# Substitutions in a minibinder against endonuclease YncB

The target was endonuclease YncB, a thermonuclease-family protein from *Sediminibacterium ginsengisoli*. The starting design, a 71-residue minibinder, laid two helices against a target helix bearing both nonpolar and charged side chains, and also reached a nearby loop.

Target sequence: MKSCLKNKLQTGVQYMMILNAMKFFLKSWVFIFLLLTGCGDRKKSKQVPLIFEASIIRITDGDTYHIVYNGEKKTVRLAHIDCAEILQPYGEAAKSFAATLCLGKKVVVRTTGKTDRYKRIVGEIILINGINLNKELIRNGLAWHFKQYSDDLEYAVLELAARKQHIGIWTQENPVAPWVWRHK

Starting binder sequence: QSKEEESAYLLRLMATLLGMLADTLQEMENPDDDSSPEERQKRYDQYYDEIEEIEQLYEKARKKLEANARQ

The two are predicted to dock like this:
Amino acid sequence: MKSCLKNKLQTGVQYMMILNAMKFFLKSWVFIFLLLTGCGDRKKSKQVPLIFEASIIRITDGDTYHIVYNGEKKTVRLAHIDCAEILQPYGEAAKSFAATLCLGKKVVVRTTGKTDRYKRIVGEIILINGINLNKELIRNGLAWHFKQYSDDLEYAVLELAARKQHIGIWTQENPVAPWVWRHK
Amino acid sequence: QSKEEESAYLLRLMATLLGMLADTLQEMENPDDDSSPEERQKRYDQYYDEIEEIEQLYEKARKKLEANARQ
């Protein structure tokens, strides 16, 4: 009789110890989860304002720019336009034109608020003198209006004006758009 | 106020398009007579294509301007 009661009491104590351990373990999981969610606050430095100042440190091609903003390196893809690929006619000309205007200089970036599939900032580059680089590339026949991603009327009008004046790209008899060139 | 800025921008684009149309019409009236008949025909085809594109862009700008006025 006494050993049977002792065994039942000991089993009940083990069950209560297991339940308390489980309750403690569950509280620890909630605490760890709250710490992870609280420690999951992101540096908002990865997000940029819609308009910001930056320095141009490198130009990959006519529509891809490397910048420094608040000490961080970022990549800008020019909105509304598509430049020739580097190996395509006028690819190097577009890059050189851009470098003359903005390489090593401070500019204003006006973003669309979007990034592309490569996490590049999509935007317009405004020179200190107020000139819009994206528009200057089109105006000088060094870029196409990228109609697949832009319905902006000014960019369309600037491209038409460059075509009518036979400037840059438009001196060619049969110019090939970069989005066609990529799929050859 | 942003609608007023957009309307002013649309009016500037429409004025630019009318200027391009005027230039095209002037070129059609003053052809280079040193060209071959085939070169002249190719140029006239280009002028008509330009006029059509100018008209399409003008109409798009006009429709956006009208939409702004209705809001």
């Amino acid at each position: 009789m006494k050993s049977c009661l002792k065994n039942k009491l000991q089993t009940g104590v083990q069950y209560m110890m297991i339940l308390n351990a489980m309750k403690f373990f569950l509280k620890s999981w909630v605490f760890i989860f709250l710490l992870l969610t609280g420690c999951g606050d992101r540096k908002k430095s990865k997000q940029v304002p819609l308009i910001f100042e930056a320095s141009i440190i490198r130009i990959t091609d006519g529509d891809t720019y490397h910048i420094v903003y608040n000490g961080e390196k970022k990549t800008v893809r020019l909105a509304h336009i598509d430049c020739a690929e580097i190996l395509q006619p006028y690819g190097e000309a577009a890059k050189s034109f851009a470098a003359t205007l903005c390489l090593g200089k401070k500019v204003v970036v006006r973003t669309t608020g979007k990034t592309d599939r490569y996490k590049r900032i999509v935007g317009e580059i405004i020179l200190i003198n107020g000139i819009n680089l994206n528009k200057e590339l089109i105006r000088n026949g060094l870029a196409w209006h990228f109609k697949q991603y832009s319905d902006d009327l000014e960019y369309a009008v600037l491209e038409l004006a460059a075509r009518k004046q036979h400037i840059g790209i438009w001196t060619q008899e049969n110019p090939v758009a970069p989005w066609v060139w990529r799929h050859k | 106020q942003s609608k007023e800025e957009e309307s002013a921008y649309l009016l500037r684009l429409m004025a630019t398009l009318l200027g391009m149309l005027a230039d095209t019409l002037q070129e059609m009236e003053n052809p280079d007579d040193d060209s071959s008949p085939e070169e002249r025909q190719k140029r006239y085809d280009q002028y008509y294509d330009e006029i059509e594109e100018i008209e399409q862009l003008y109409e798009k700008a006009r429709k956006k301007l009208e939409a702004n006025a209705r809001q």

All structures and binding effects described here were computed by a predictive model, and none was measured in the laboratory. Each mutant was made from the best design so far and compared with it. Substitutions were always in the binder.

## 1. Mutant T16I

Thr16, in the binder's first helix, rested against target Val157. Replacing it with isoleucine was predicted to leave binding about the same. The binder shifted, Ile16 only grazed Val157, and binder Tyr9 gained a hydrogen bond to target Glu154. The added nonpolar surface apparently found little to cover.

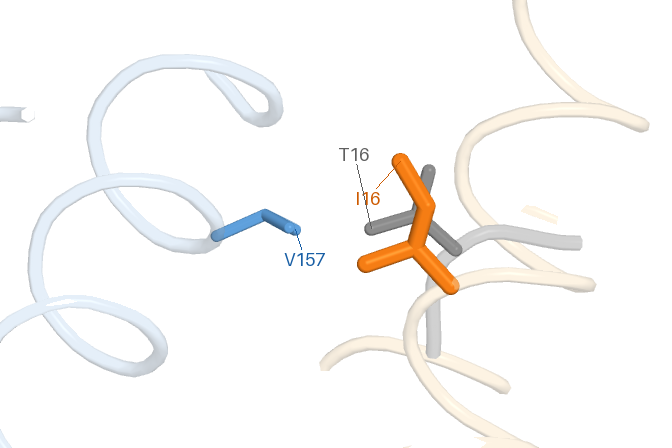
T16I beside target Val157, with the old side chain in gray, the new one in orange and the target residue in blue. Here and below, any dashes link polar atoms that lie close in one sampled model; only those that persist from model to model count as bonds in the text.

## 2. Mutant T24Y/E53I

Thr24 hydrogen-bonded to target Lys164, while Glu53, in the second helix, touched target Leu160 and formed a salt bridge with Arg163. Changing both was computed to be strongly unfavorable. No reliable placement of the binder emerged. Loss of the two polar contacts or the bulk of tyrosine could have been responsible, but the substitutions' effects could not be separated.

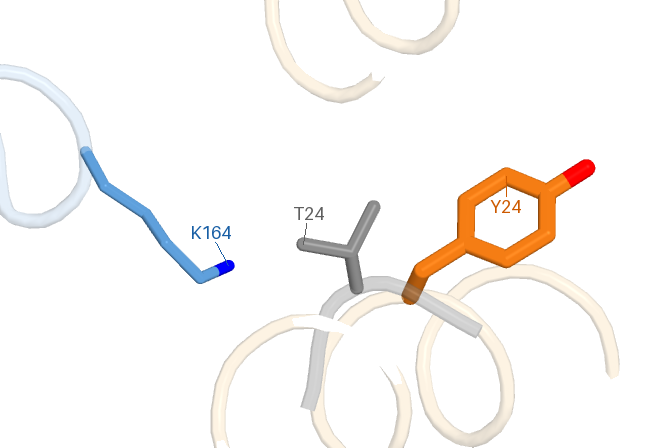
T24Y near target Lys164, with the mutant laid onto the earlier design's pose.

## 3. Mutant M20I

Met20, in the first helix, lay against target Leu160, Ala161 and Lys164. Isoleucine here was predicted to weaken binding. It reached the same three residues, but the binder adopted a different pose. A shorter, branched side chain may have fitted this surface less readily than flexible methionine.

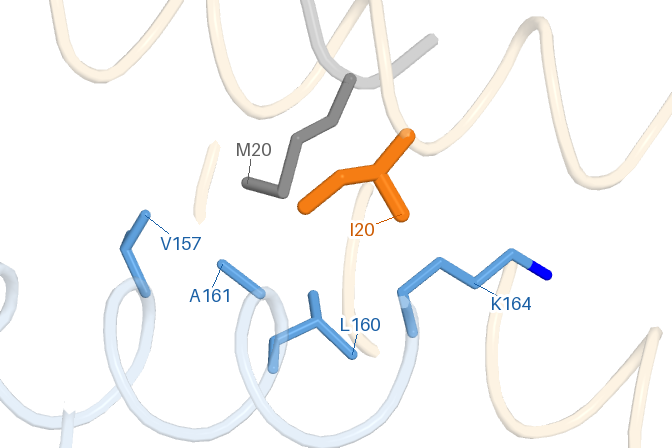
M20I with target Val157, Leu160, Ala161 and Lys164.

## 4. Mutant K64R

Lys64, late in the second helix, contacted target Leu153. Its substitution by arginine was computed to be roughly neutral. Arg64 kept that contact and hydrogen-bonded to the backbone of target Asp151, while the binder shifted and its Thr16 lost its packing against target Val157. Gain and loss may have cancelled.

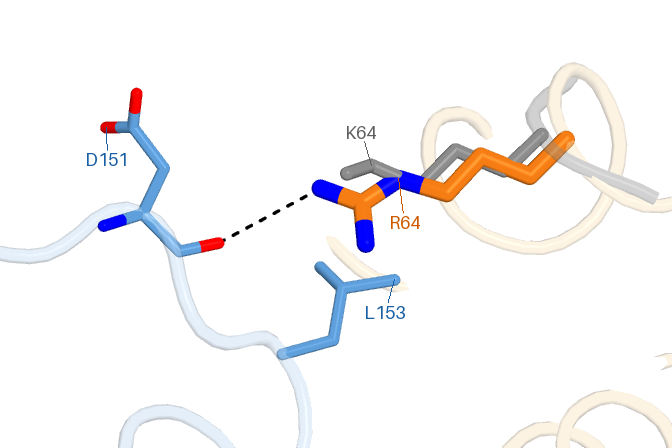
K64R with target Asp151 and Leu153.

## 5. Mutant Y9F/K60R

Tyr9, in the first helix, only brushed target Asp152, Leu153 and Glu154, and Lys60, in the second, leaned on Leu153. Together, the substitutions were predicted to strengthen binding, and both were carried forward in the new best design so far.

The binder took a different pose, with Phe9 against target Glu154. Arg60 retained the Leu153 contact and donated a hydrogen bond to the backbone of target Asp151, an interaction well suited to its guanidinium group. Either substitution, or both, could have produced the gain.

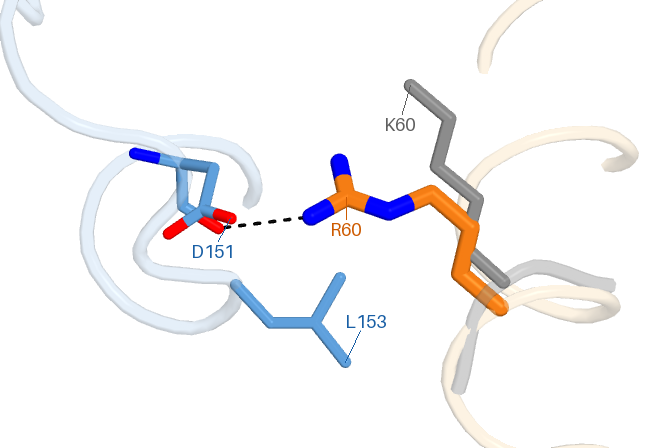
K60R with target Asp151 and Leu153.

## 6. Mutant R60Y

Tyrosine replaced the new Arg60, which engaged target Leu153 and the Asp151 backbone. Binding was predicted to weaken sharply. Tyr60 still touched Leu153 but made no hydrogen bond to Asp151, suggesting that this link to the target loop, or arginine's positive charge, mattered greatly.

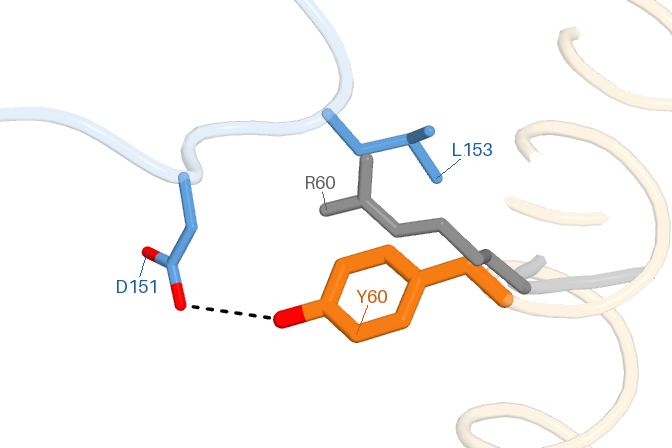
R60Y with target Asp151 and Leu153.

## 7. Mutant E27R

Glu27, in the first helix, formed a salt bridge with target Lys164. Reversing its charge made little difference to predicted binding. Arg27 sat close to the like-charged lysine, but salt bridges appeared from binder Asp23 to target Lys164 and from binder Lys42 to target Glu173, plausibly compensating.

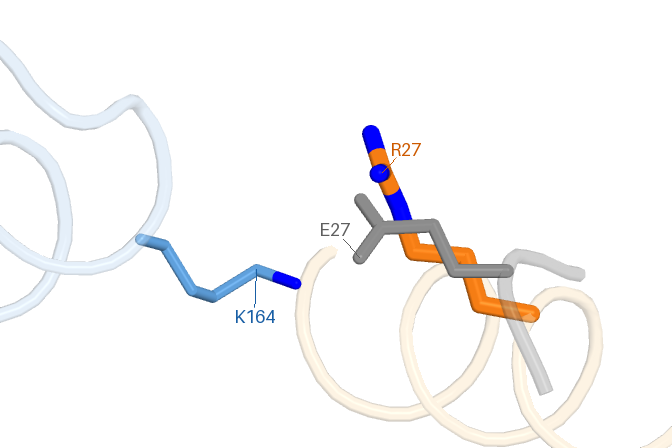
E27R beside target Lys164.

## 8. Mutant E53L

Leucine was substituted for Glu53, which touched target Leu160 and paired with Arg163. The change was computed to be unfavorable. Leu53 preserved the Leu160 contact but could not form the salt bridge, so nonpolar packing alone seemed insufficient here.

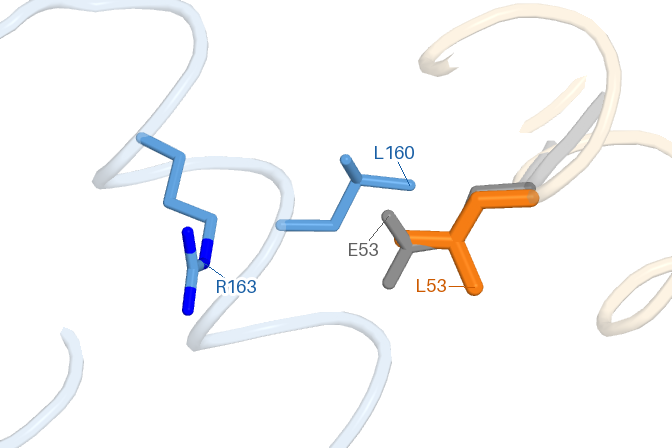
E53L with target Leu160 and Arg163.

## 9. Mutant S36P

Ser36 lay in the loop between the binder's helices and had no lasting contact with the target. With proline in its place, predicted binding was essentially unchanged. The pose shifted, but Pro36 also made no stable contact, which probably explained the indifference.

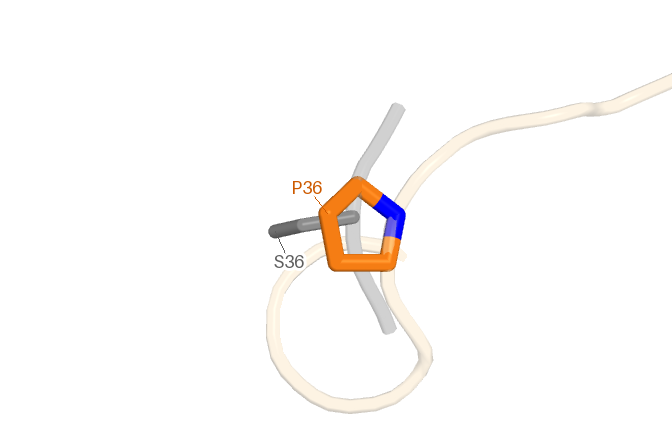
S36P, with no target residue near enough to be drawn.

## 10. Mutant E50R

Glu50, in the second helix, lay along target Lys164 and formed a salt bridge with it. Arginine at this position was predicted to weaken binding. Arg50 still touched the lysine, bringing like charges together. The binder shifted, and its Thr24 and Glu27 lost their bonds to Lys164, although its Asp23 gained a salt bridge there. This wider disruption may explain why the reversal cost more than E27R.

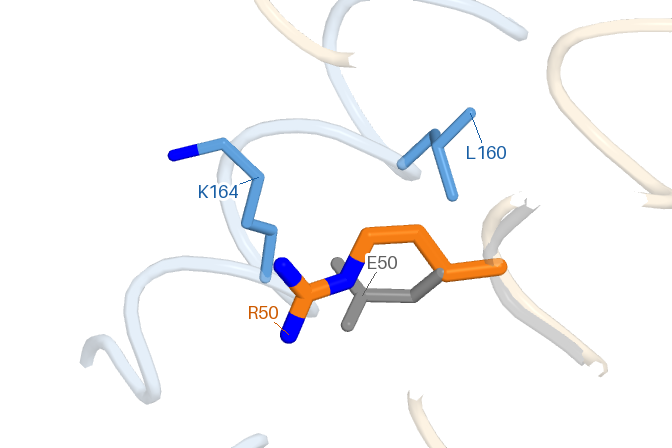
E50R with target Leu160 and Lys164, the old binder laid onto the new pose.

## 11. Mutant L13R/E27L

Leu13, in the first helix, nestled among target Leu153, Glu154 and Val157, and Glu27 paired with target Lys164. This double substitution was computed to be highly unfavorable, and the bound arrangement became uncertain. Since position 27 had tolerated arginine, placing a charge in the largely nonpolar setting of Leu13 was the likelier cause, though neither substitution was tested alone.

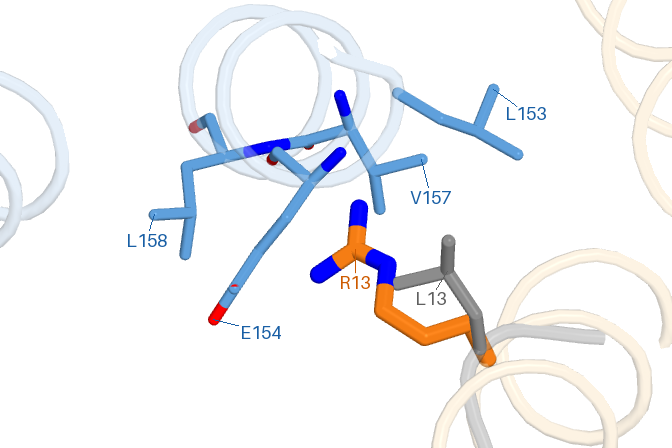
L13R near target Leu153, Glu154, Val157 and Leu158, with the mutant laid onto the earlier design's pose.

## 12. Mutant T16V

In the best design so far, Thr16 made only glancing contact with target Val157. Valine was predicted neither to strengthen nor to weaken binding appreciably. The binder shifted and the contact remained marginal. As with isoleucine, position 16 seemed too peripheral to reward a more hydrophobic side chain.

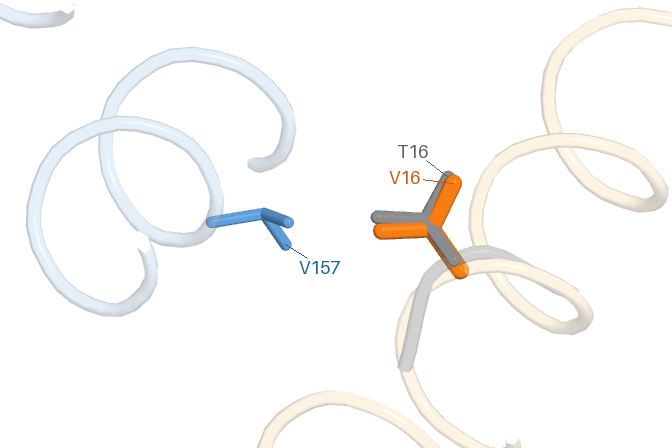
T16V beside target Val157.

## 13. Mutant E53F

Glu53, the partner of target Leu160 and Arg163, was next changed to phenylalanine. Weaker binding was predicted. In a shifted pose, the ring lay against Leu160 and the salt bridge was gone. The agreement with E53L pointed to the missing negative charge more than to side-chain shape.

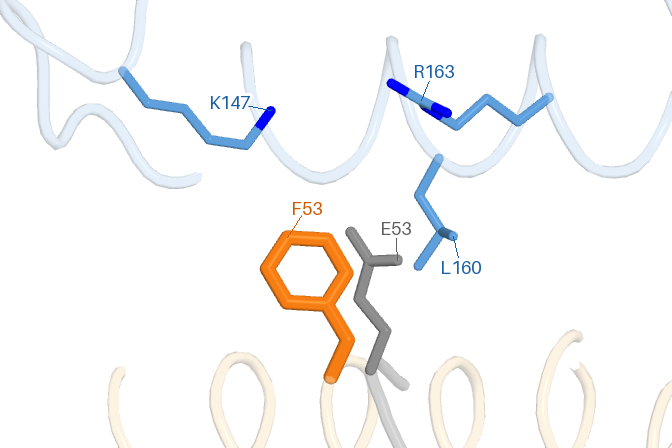
E53F with target Lys147, Leu160 and Arg163.

## 14. Mutant L13Y/R60Y

Tyrosines replaced Leu13, which contacted target Leu153, Glu154 and Val157, and Arg60, which engaged target Asp151 and Leu153. The pair was predicted to weaken binding greatly, and the binder could not be placed with confidence. R60Y alone had already been very costly, so the contribution of Tyr13 remained unclear, although its ring may have crowded the site.

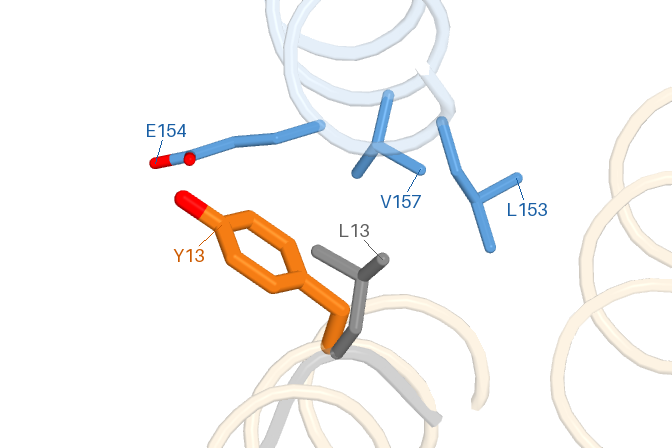
L13Y near target Leu153, Glu154 and Val157, with the mutant laid onto the earlier design's pose.

## 15. Mutant M20Q/K64R

Met20 covered target Leu160, Ala161 and Lys164, whereas Lys64 now scarcely reached target Leu153. Substituting both was computed to be very unfavorable. Gln20 kept Ala161 and Lys164 but lost Leu160, and Arg64 settled against Leu153. In the shifted pose, binder Glu53 also left Leu160 and binder Glu27 lost its salt bridge to Lys164. K64R had been neutral in the starting design, making the polar glutamine the more probable cause.

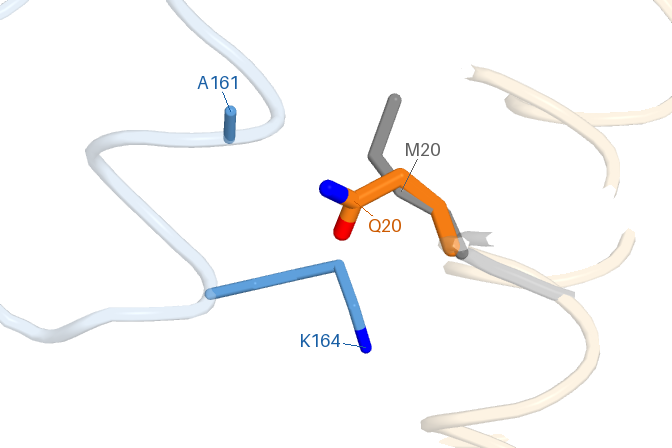
M20Q with target Ala161 and Lys164, the old binder laid onto the new pose.

## 16. Mutant L17W/E50T

Leu17, in the first helix, sat against target Val157, and Glu50 paired with target Lys164. A large loss of binding was predicted for this mutant, which yielded no dependable pose. Tryptophan may have been too bulky, and threonine could not supply a salt bridge, but their shares were unresolved.

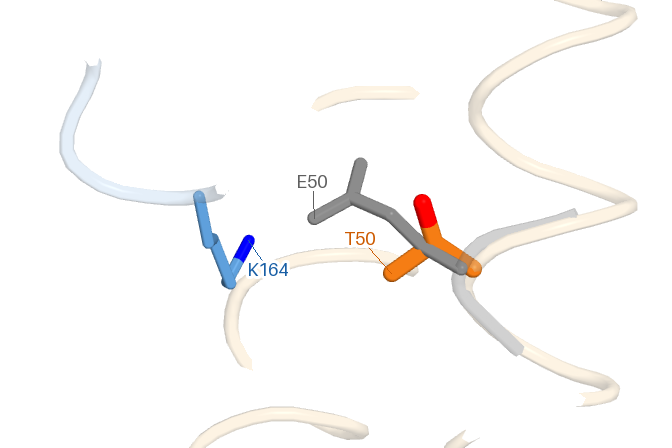
E50T near target Lys164, with the mutant laid onto the earlier design's pose.

## 17. Mutant L17F

Leu17, the neighbor of target Val157, was now changed alone, to phenylalanine. The substitution was computed to be strongly unfavorable. Phe17 still met Val157, but the binder shifted, separating its Leu13 from target Glu154 and its Glu53 from target Leu160. The larger ring may have acted as a wedge, consistent with the tryptophan-containing mutant.

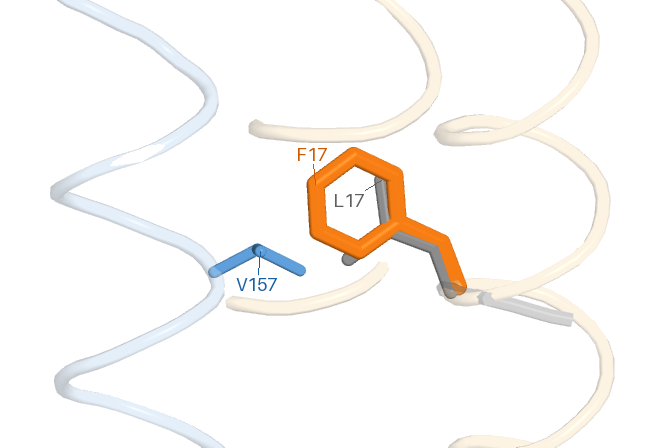
L17F beside target Val157, the old binder laid onto the new pose.

## 18. Mutant F9L

Phe9 rested on target Glu154. Exchanging it for leucine was predicted to strengthen binding, and the substitution was kept. The pose shifted, with Leu9 touching the same residue. A smaller side chain may have let the helix settle more comfortably, but the contacts themselves did not explain the gain.

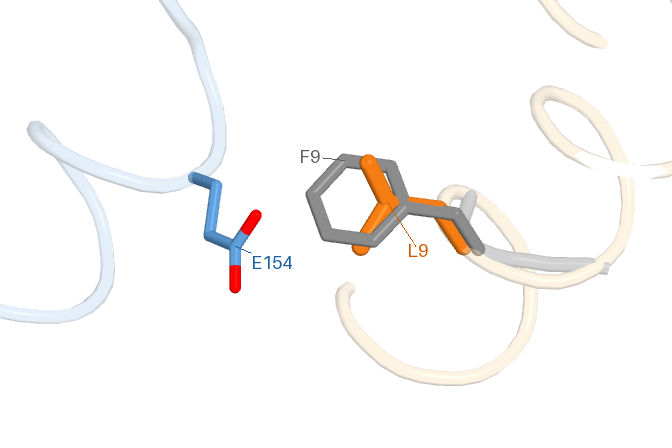
F9L beside target Glu154, the old binder laid onto the new pose.

## The final design and what the target favors

The best design overall carried Y9L/K60R relative to the start and was predicted to bind far more strongly, with a confidently modelled interface.

Final binder sequence: QSKEEESALLLRLMATLLGMLADTLQEMENPDDDSSPEERQKRYDQYYDEIEEIEQLYERARKKLEANARQ

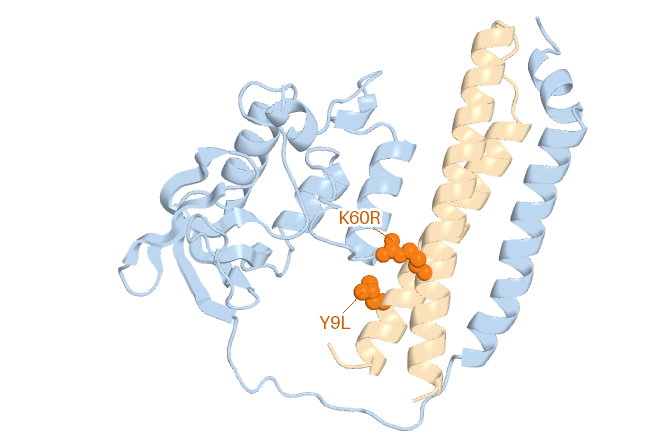
The final complex, with the target in pale blue, the binder in pale orange and the side chains changed by Y9L/K60R as orange spheres.

The final complex also included contacts with the target's hydrophobic N-terminal region, which was not part of the starting interface. Binder Leu11, Met14, Leu18, Leu21 and Leu25 covered target Ile18, Phe25, Trp29 and Ile32. Binder Tyr48, Glu55, Tyr58, Glu59, Arg62, Leu65 and Glu66 met target Met17, Phe24, Phe25, Ser28, Phe31 and Leu35. None of these binder positions was varied, so their importance remained untested.

Along the target helix from Leu153 to Lys164, the predictions favored nonpolar, nonaromatic side chains on the binder: leucine at 9 against Glu154, leucine at 17 against Val157, and methionine at 20 across Leu160, Ala161 and Lys164. Leucine at 13 probably belonged to this group, although the evidence came only from double mutants. Around this core, they favored arginine at 60 for the target's Asp151 backbone, glutamate at 53 for Arg163 and glutamate at 50 for Lys164, which binder Thr24 also engaged. Positions 16, 27, 36 and 64 tolerated the single substitutions tried, without benefit.

The predictions argued against aromatic bulk at 17, tyrosine at 60, isoleucine and probably glutamine at 20, a positive charge at 50, and trading the salt bridge at 53 for a purely hydrophobic contact.